# Designing a minibinder for the Fe-S assembly protein IscX

Target, IscX from Chloroflexota (possibly one domain of it): MADPLYWDDAYPIALLLRTAHPNVADPTTLDLNLLRDWVIGLDGFSDDRDAWPVEWLERIQMEWVELL

Starting design, a minibinder of 81 residues: SEEEKEELKEALLLIIKILIKFLRQKKEKSKDDPGNEGAKKLMEEVARRIKIKLEIVEEIDGENKELIKFIKDFKEVMAMN

The site is largely helical, with target M62 and V65 offering nonpolar surface among the acidic D26, E55, E58, E63 and E66. On the binder's first helix, I15, I18 and L19 rest on target V65, F22 lies against T28 and E58, and K21 and K26 pair with D26 and E58, respectively. On its second helix, L42, E45, V46 and R49 surround target M62.

All structures and binding outcomes here are computed, and none comes from an experiment. Each variant is made from, and compared with, the incumbent, meaning the best design so far. Mutations are always in the binder.

## 1. I18F

Binder I18, in the first helix, sits against target D26 and V65. What does phenylalanine do there?

Prediction: Binding is expected to be weaker. The ring keeps both contacts and reaches target L68, but probably fits less comfortably than the compact isoleucine. I18 stays.

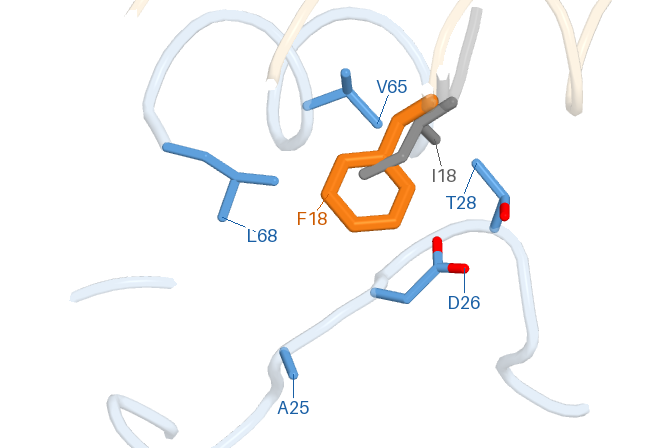
I18F beside target D26, V65 and L68, with the old side chain gray, the new one orange and target residues blue. Here and below, any dashes link polar atoms that lie close in one sampled model; the description keeps to bonds found in a majority of the models.

## 2. L19Y

Binder L19, next along the helix, touches target V65. How does tyrosine compare?

Prediction: Predicted binding is essentially unchanged, so the incumbent stands. Y19 covers target M62, V65 and E66 and hydrogen-bonds to E66 and the M62 backbone. The cost of taking its hydroxyl out of water may cancel these gains.

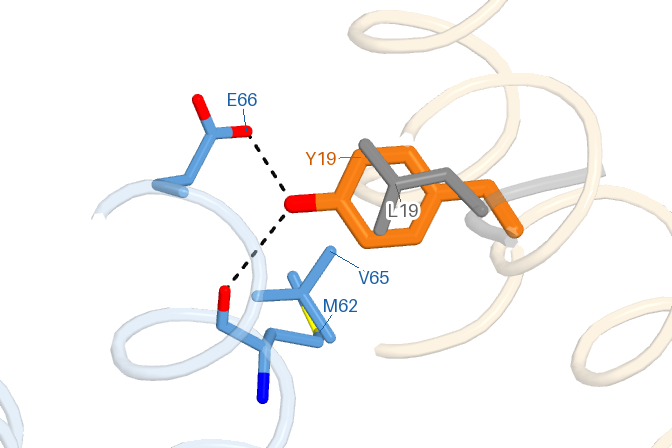
L19Y with target M62, V65 and E66.

## 3. A39H

Binder A39, in the second helix, only grazes target E55. What follows from placing histidine here?

Prediction: The mutation is predicted to be harmless, but is not kept. H39 hydrogen-bonds to target E58, a bond that may be worth little where water competes for both partners.

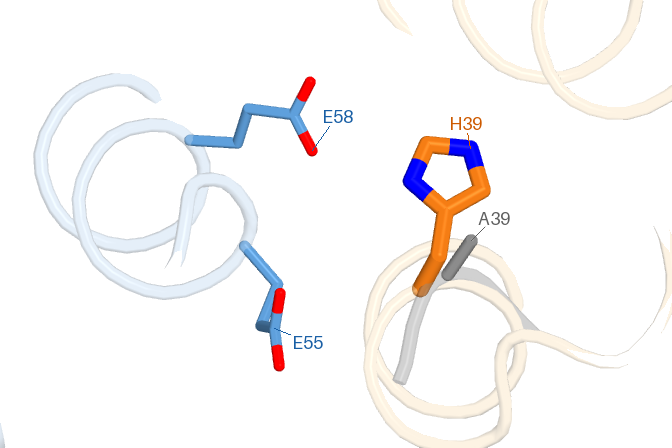
A39H with target E55 and E58.

## 4. L19F

Binder L19 still touches only target V65. How does phenylalanine fare?

Prediction: Predicted binding is improved, and this variant becomes the incumbent. F19 spreads over target M62, V65 and E66, while binder I18 gains contact with T28. The ring plausibly supplies tyrosine's coverage without a hydroxyl to desolvate.

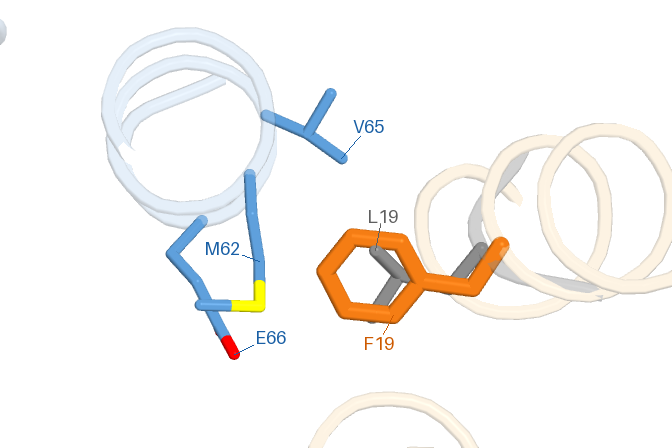
L19F with target M62, V65 and E66.

## 5. R49W

Binder R49, in the second helix, lies on target M62 and forms salt bridges with E63 and E66. What happens with tryptophan?

Prediction: The change is expected to hurt and is dropped. W49 still touches target M62, but both salt bridges vanish, and binder L42 and E45 lose contact with M62. Arginine probably suits this spot by combining a nonpolar stem with a positive tip.

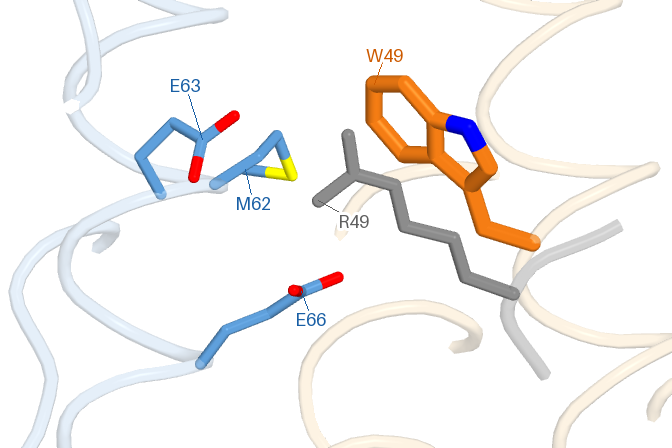
R49W with target M62, E63 and E66.

## 6. K26S

Binder K26, in the first helix, leans on target E58 and pairs with its charge. What is the effect of serine?

Prediction: Predicted affinity is lower, so K26 remains. Serine makes no lasting target contact, apparently being too short to reach E58. Binder L42, E45 and R49 also slip off target M62.

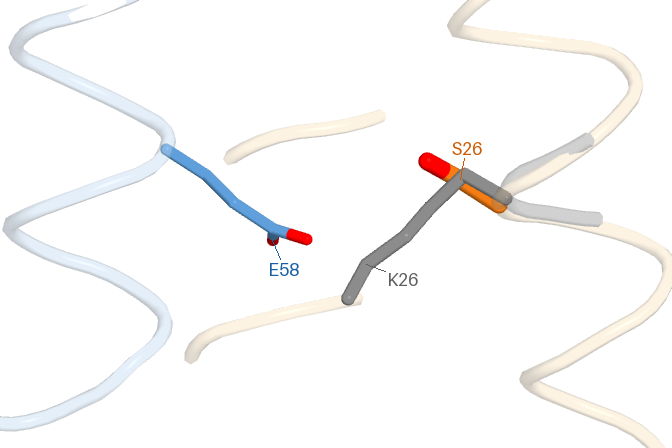
K26S with target E58.

## 7. I18V + K21Y + K26H + L42Y

Binder I18 touches target D26, T28 and V65; K21 and K26 pair with D26 and E58; and L42 rests on E58, R59 and M62. What if all four change?

Prediction: Predicted binding is much weaker, and the set is discarded. The binder shifts on the target, and both lysine salt bridges disappear. V18 loses target D26, while Y42 leaves E58 and hydrogen-bonds to E63. The loss cannot be assigned to any one mutation.

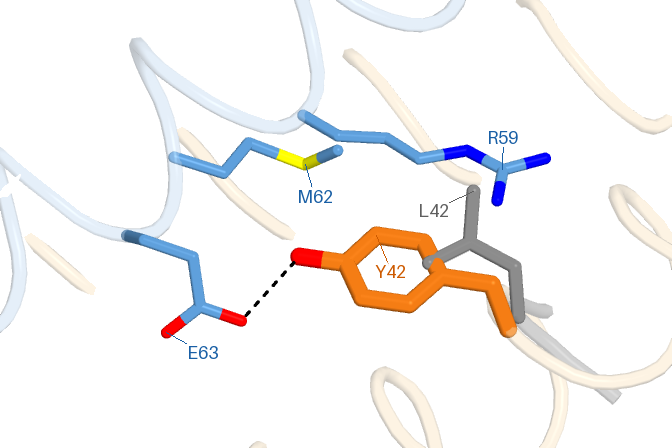
L42Y with target R59, M62 and E63, the old binder overlaid on the new pose.

## 8. I18Y

Binder I18 contacts target D26, T28 and V65. How does tyrosine behave here?

Prediction: Predicted affinity is far lower, and isoleucine stays. Y18 reaches target L68 but gives up T28. As with phenylalanine, the ring may be too bulky, and its hydroxyl finds no hydrogen bond on the target.

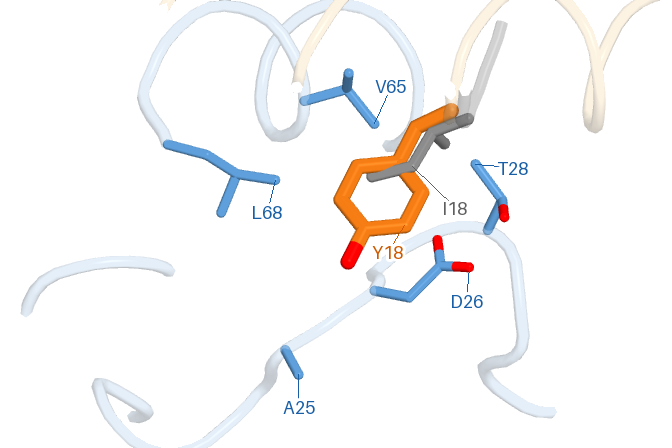
I18Y with target D26, T28, V65 and L68.

## 9. A11R

Binder A11, early in the first helix, has no regular target contact. What does arginine do?

Prediction: The mutation is expected to help and joins the incumbent. R11 hydrogen-bonds to the backbone of target E66. Its length likely lets it span the gap, and its charge should suit this acidic surface.

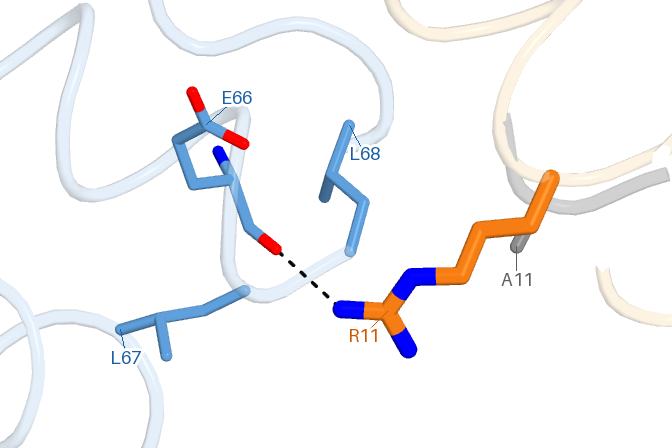
A11R with target E66, L67 and L68.

## 10. E10Q

Binder E10, in the first helix, also stands clear of the target. Does removing its charge matter?

Prediction: Predicted binding is about the same, and E10 is retained. Q10 makes no steady contact either, although binder L14 now touches target L68. This charge may be too distant to count.

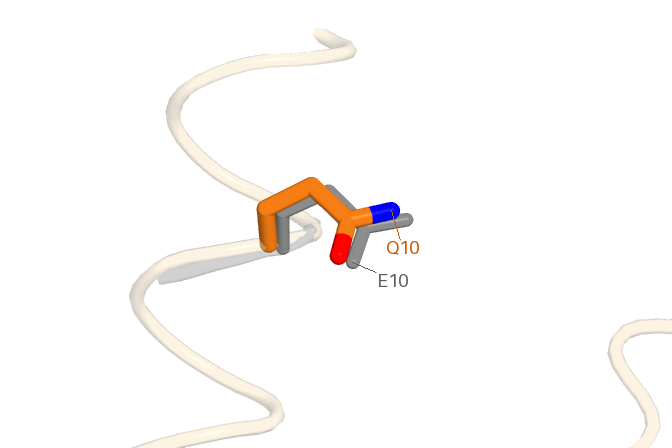
E10Q, with no target residue near enough to draw.

## 11. Q25K

Binder Q25, in the first helix, holds no steady contact with the target. What comes of lysine?

Prediction: No real change in affinity is predicted, and the incumbent stands. K25 finds no lasting partner, which probably explains the result.

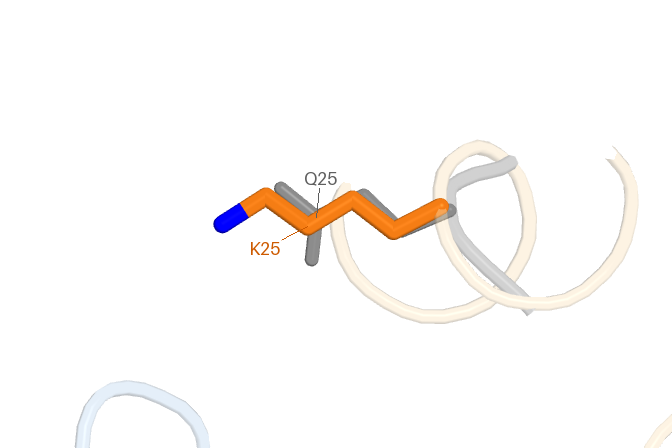
Q25K, with no target residue close enough to show.

## 12. N64D

Binder N64 lies in a loop, out of contact with the target. How does aspartate compare?

Prediction: The swap is predicted to be harmless and is not adopted. D64 also stays off the interface, so the target's acids likely feel little of its charge.

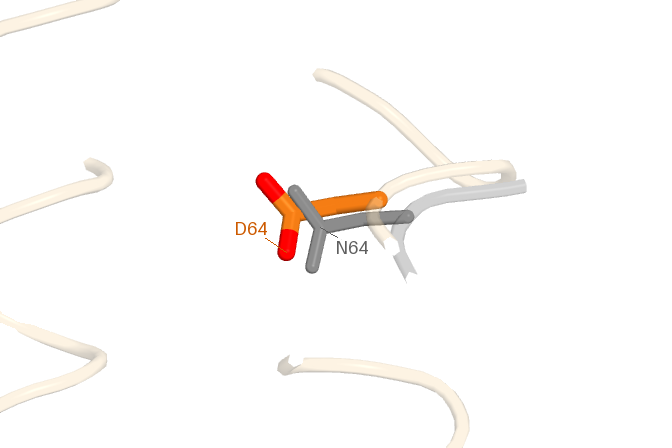
N64D, with no target residue in drawing range.

## 13. K51F

Binder K51, in the second helix, does not engage the target. What does phenylalanine change?

Prediction: Predicted binding is effectively unchanged, so K51 stays. F51 makes no steady contact, and presumably has no target surface within reach to cover.

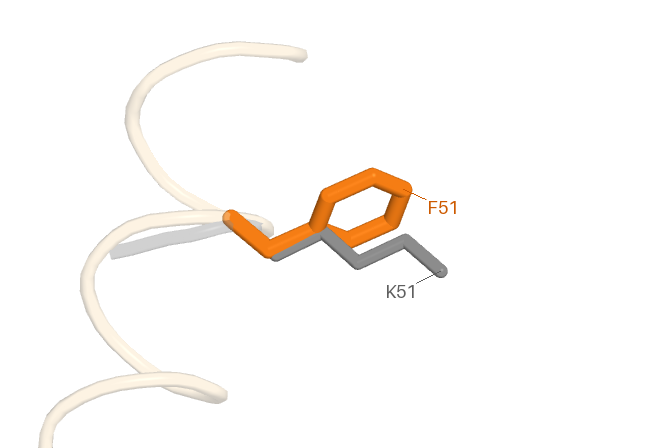
K51F, with no nearby target residue to display.

## 14. Q25K + K26L + K41R + M43I

Binder K26 packs and pairs with target E58, whereas Q25 and the second helix's K41 and M43 have no steady contacts. What do these mutations do together?

Prediction: Predicted binding is stronger, and all four are carried forward. K25 hydrogen-bonds to the backbone of target T28. L26 lies against E58, whose salt bridge passes to binder K29. R41 merely brushes target R59, and I43 stays clear.

Leucine may cover the glutamate's nonpolar stem while K29 meets its charge. Still, no single mutation can take the credit, and Q25K alone made no predicted difference.

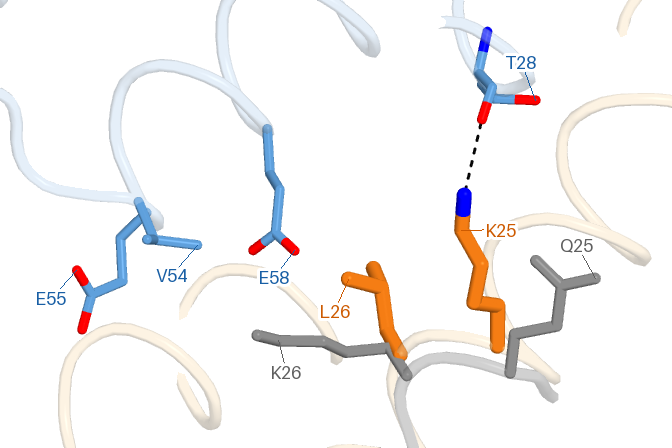
K26L and Q25K with target T28, V54, E55 and E58.

## 15. K25Y

Binder K25 now hydrogen-bonds to the backbone of target T28. What happens when tyrosine replaces it?

Prediction: Predicted affinity holds level, and K25 is kept. Y25 loses the bond and only skims target E58, suggesting that the bond contributes little.

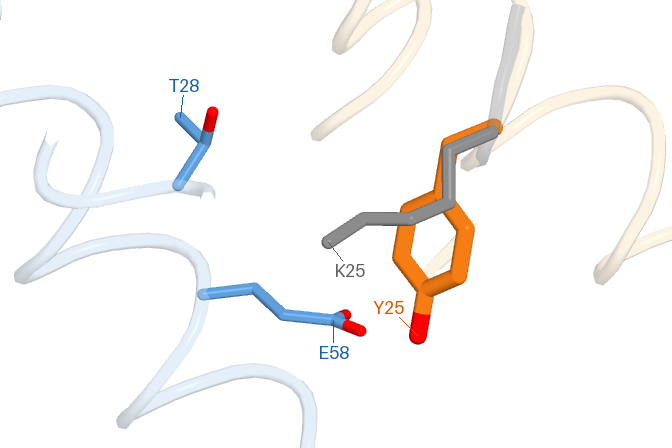
K25Y with target T28 and E58.

## 16. L42Q

Binder L42 nestles against target E58, R59 and M62. How does glutamine fare?

Prediction: The mutation is predicted to be harmful, so leucine remains. Q42 trades those contacts for packing on target E55 and a hydrogen bond to its backbone. Binder R41 pairs with E55, but L26 loses E58. The new polar contacts apparently cannot replace leucine's nonpolar fit.

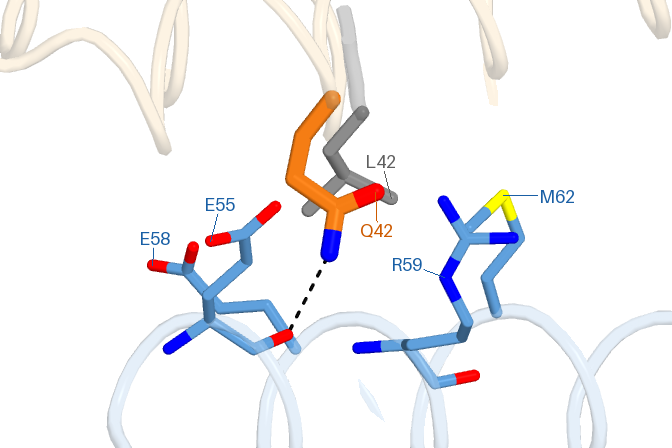
L42Q with target E55, E58, R59 and M62.

## 17. L26I

Binder L26 rests on target E58. Does its isomer behave differently?

Prediction: Predicted binding hardly moves, and L26 stays. I26 makes only glancing contact with target E58, so close packing here seems dispensable, perhaps because binder K29 now pairs with that acid.

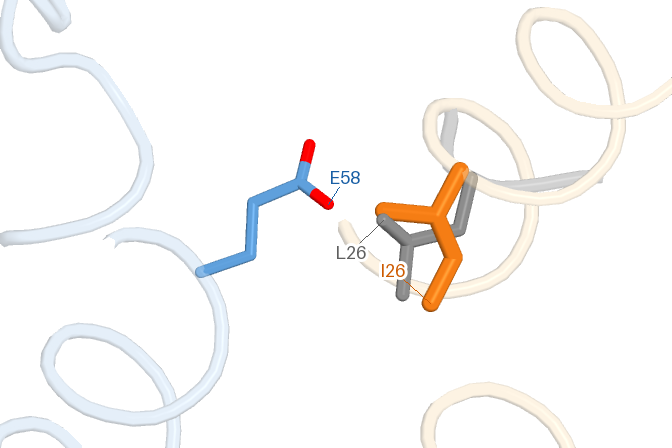
L26I with target E58.

## 18. I18W

In the current incumbent, binder I18 touches target D26 and V65. What does tryptophan do?

Prediction: Predicted binding is greatly reduced, and the variant is rejected. W18 adds target L68, but binder I15 loses V65 and E66, and L26 loses E58. The large ring may prop the first helix away from the target, in keeping with the other aromatics tried here.

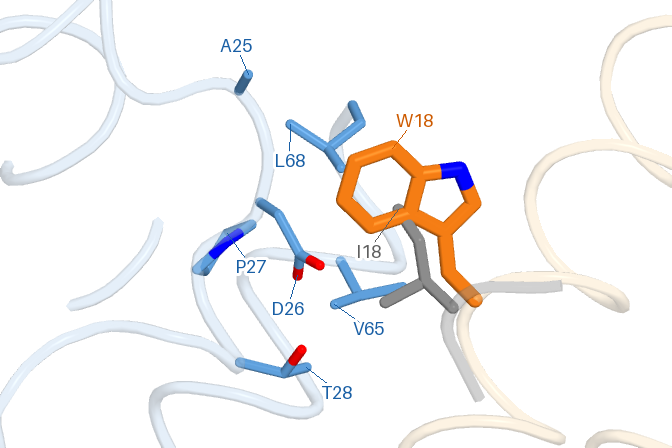
I18W with target D26, V65 and L68.

## 19. L42Y

Binder L42 contacts target E58, R59 and M62. What does tyrosine do as a lone mutation?

Prediction: The change is expected to hurt severely, and L42 is retained. Y42 keeps only target R59. Farther away, binder R11 and K25 lose their hydrogen bonds and I15 loses target E66, suggesting that the ring's bulk unsettles the whole interface.

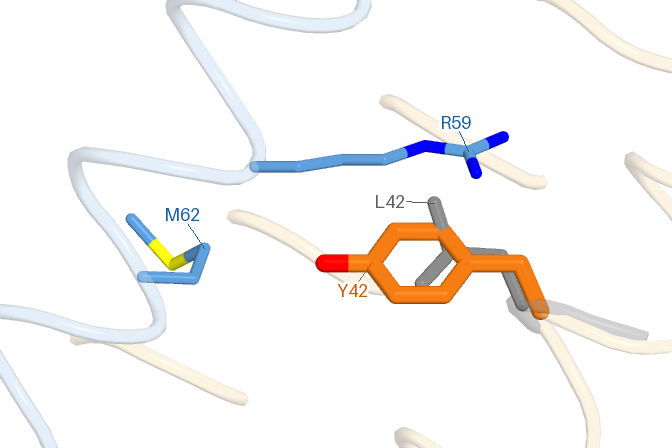
L42Y with target R59 and M62, the old binder superimposed on the new pose.

## The best design

Variant 14 is the best overall, carrying A11R + L19F + Q25K + K26L + K41R + M43I. Its predicted binding is far stronger than the starting design's, and its interface is modelled with confidence.

Final sequence: SEEEKEELKERLLLIIKIFIKFLRKLKEKSKDDPGNEGAKRLIEEVARRIKIKLEIVEEIDGENKELIKFIKDFKEVMAMN

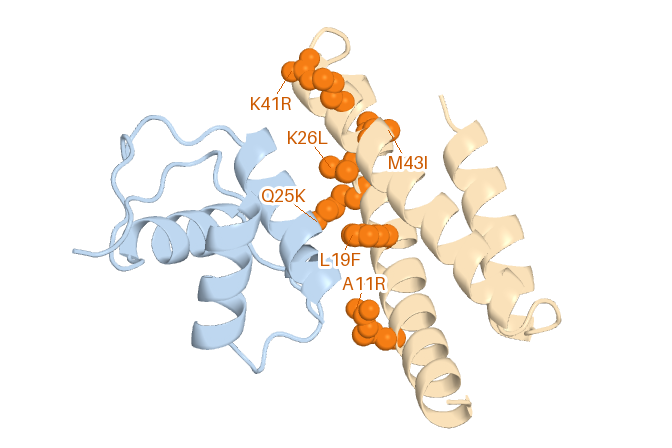
The final complex, with the target pale blue, the binder pale orange and side chains that differ from the start as orange spheres.

## What this target wants from a binder

The predictions favor well-fitted nonpolar cover for target M62 and V65. That means phenylalanine at binder position 19, compact isoleucine at 18 and leucine at 42. Binder I15, F22 and V46 complete this core in the model, though they were never varied.

Around the core, the predictions favor long, positive side chains: binder R49 pairing with target E63 and E66, and R11 reaching the E66 backbone. Binder K21, K29 and K53 add modelled salt bridges to target D26, E58 and E66, respectively. Beside target E58, binder position 26 accepts leucine or isoleucine in the final design.

The predictions argue against aromatics at binder position 18, glutamine or tyrosine at 42, tryptophan at 49 and serine at 26. Single changes at positions 10, 25, 39, 51 and 64 make little predicted difference, and an extra hydrogen bond or contact does not by itself ensure stronger predicted binding.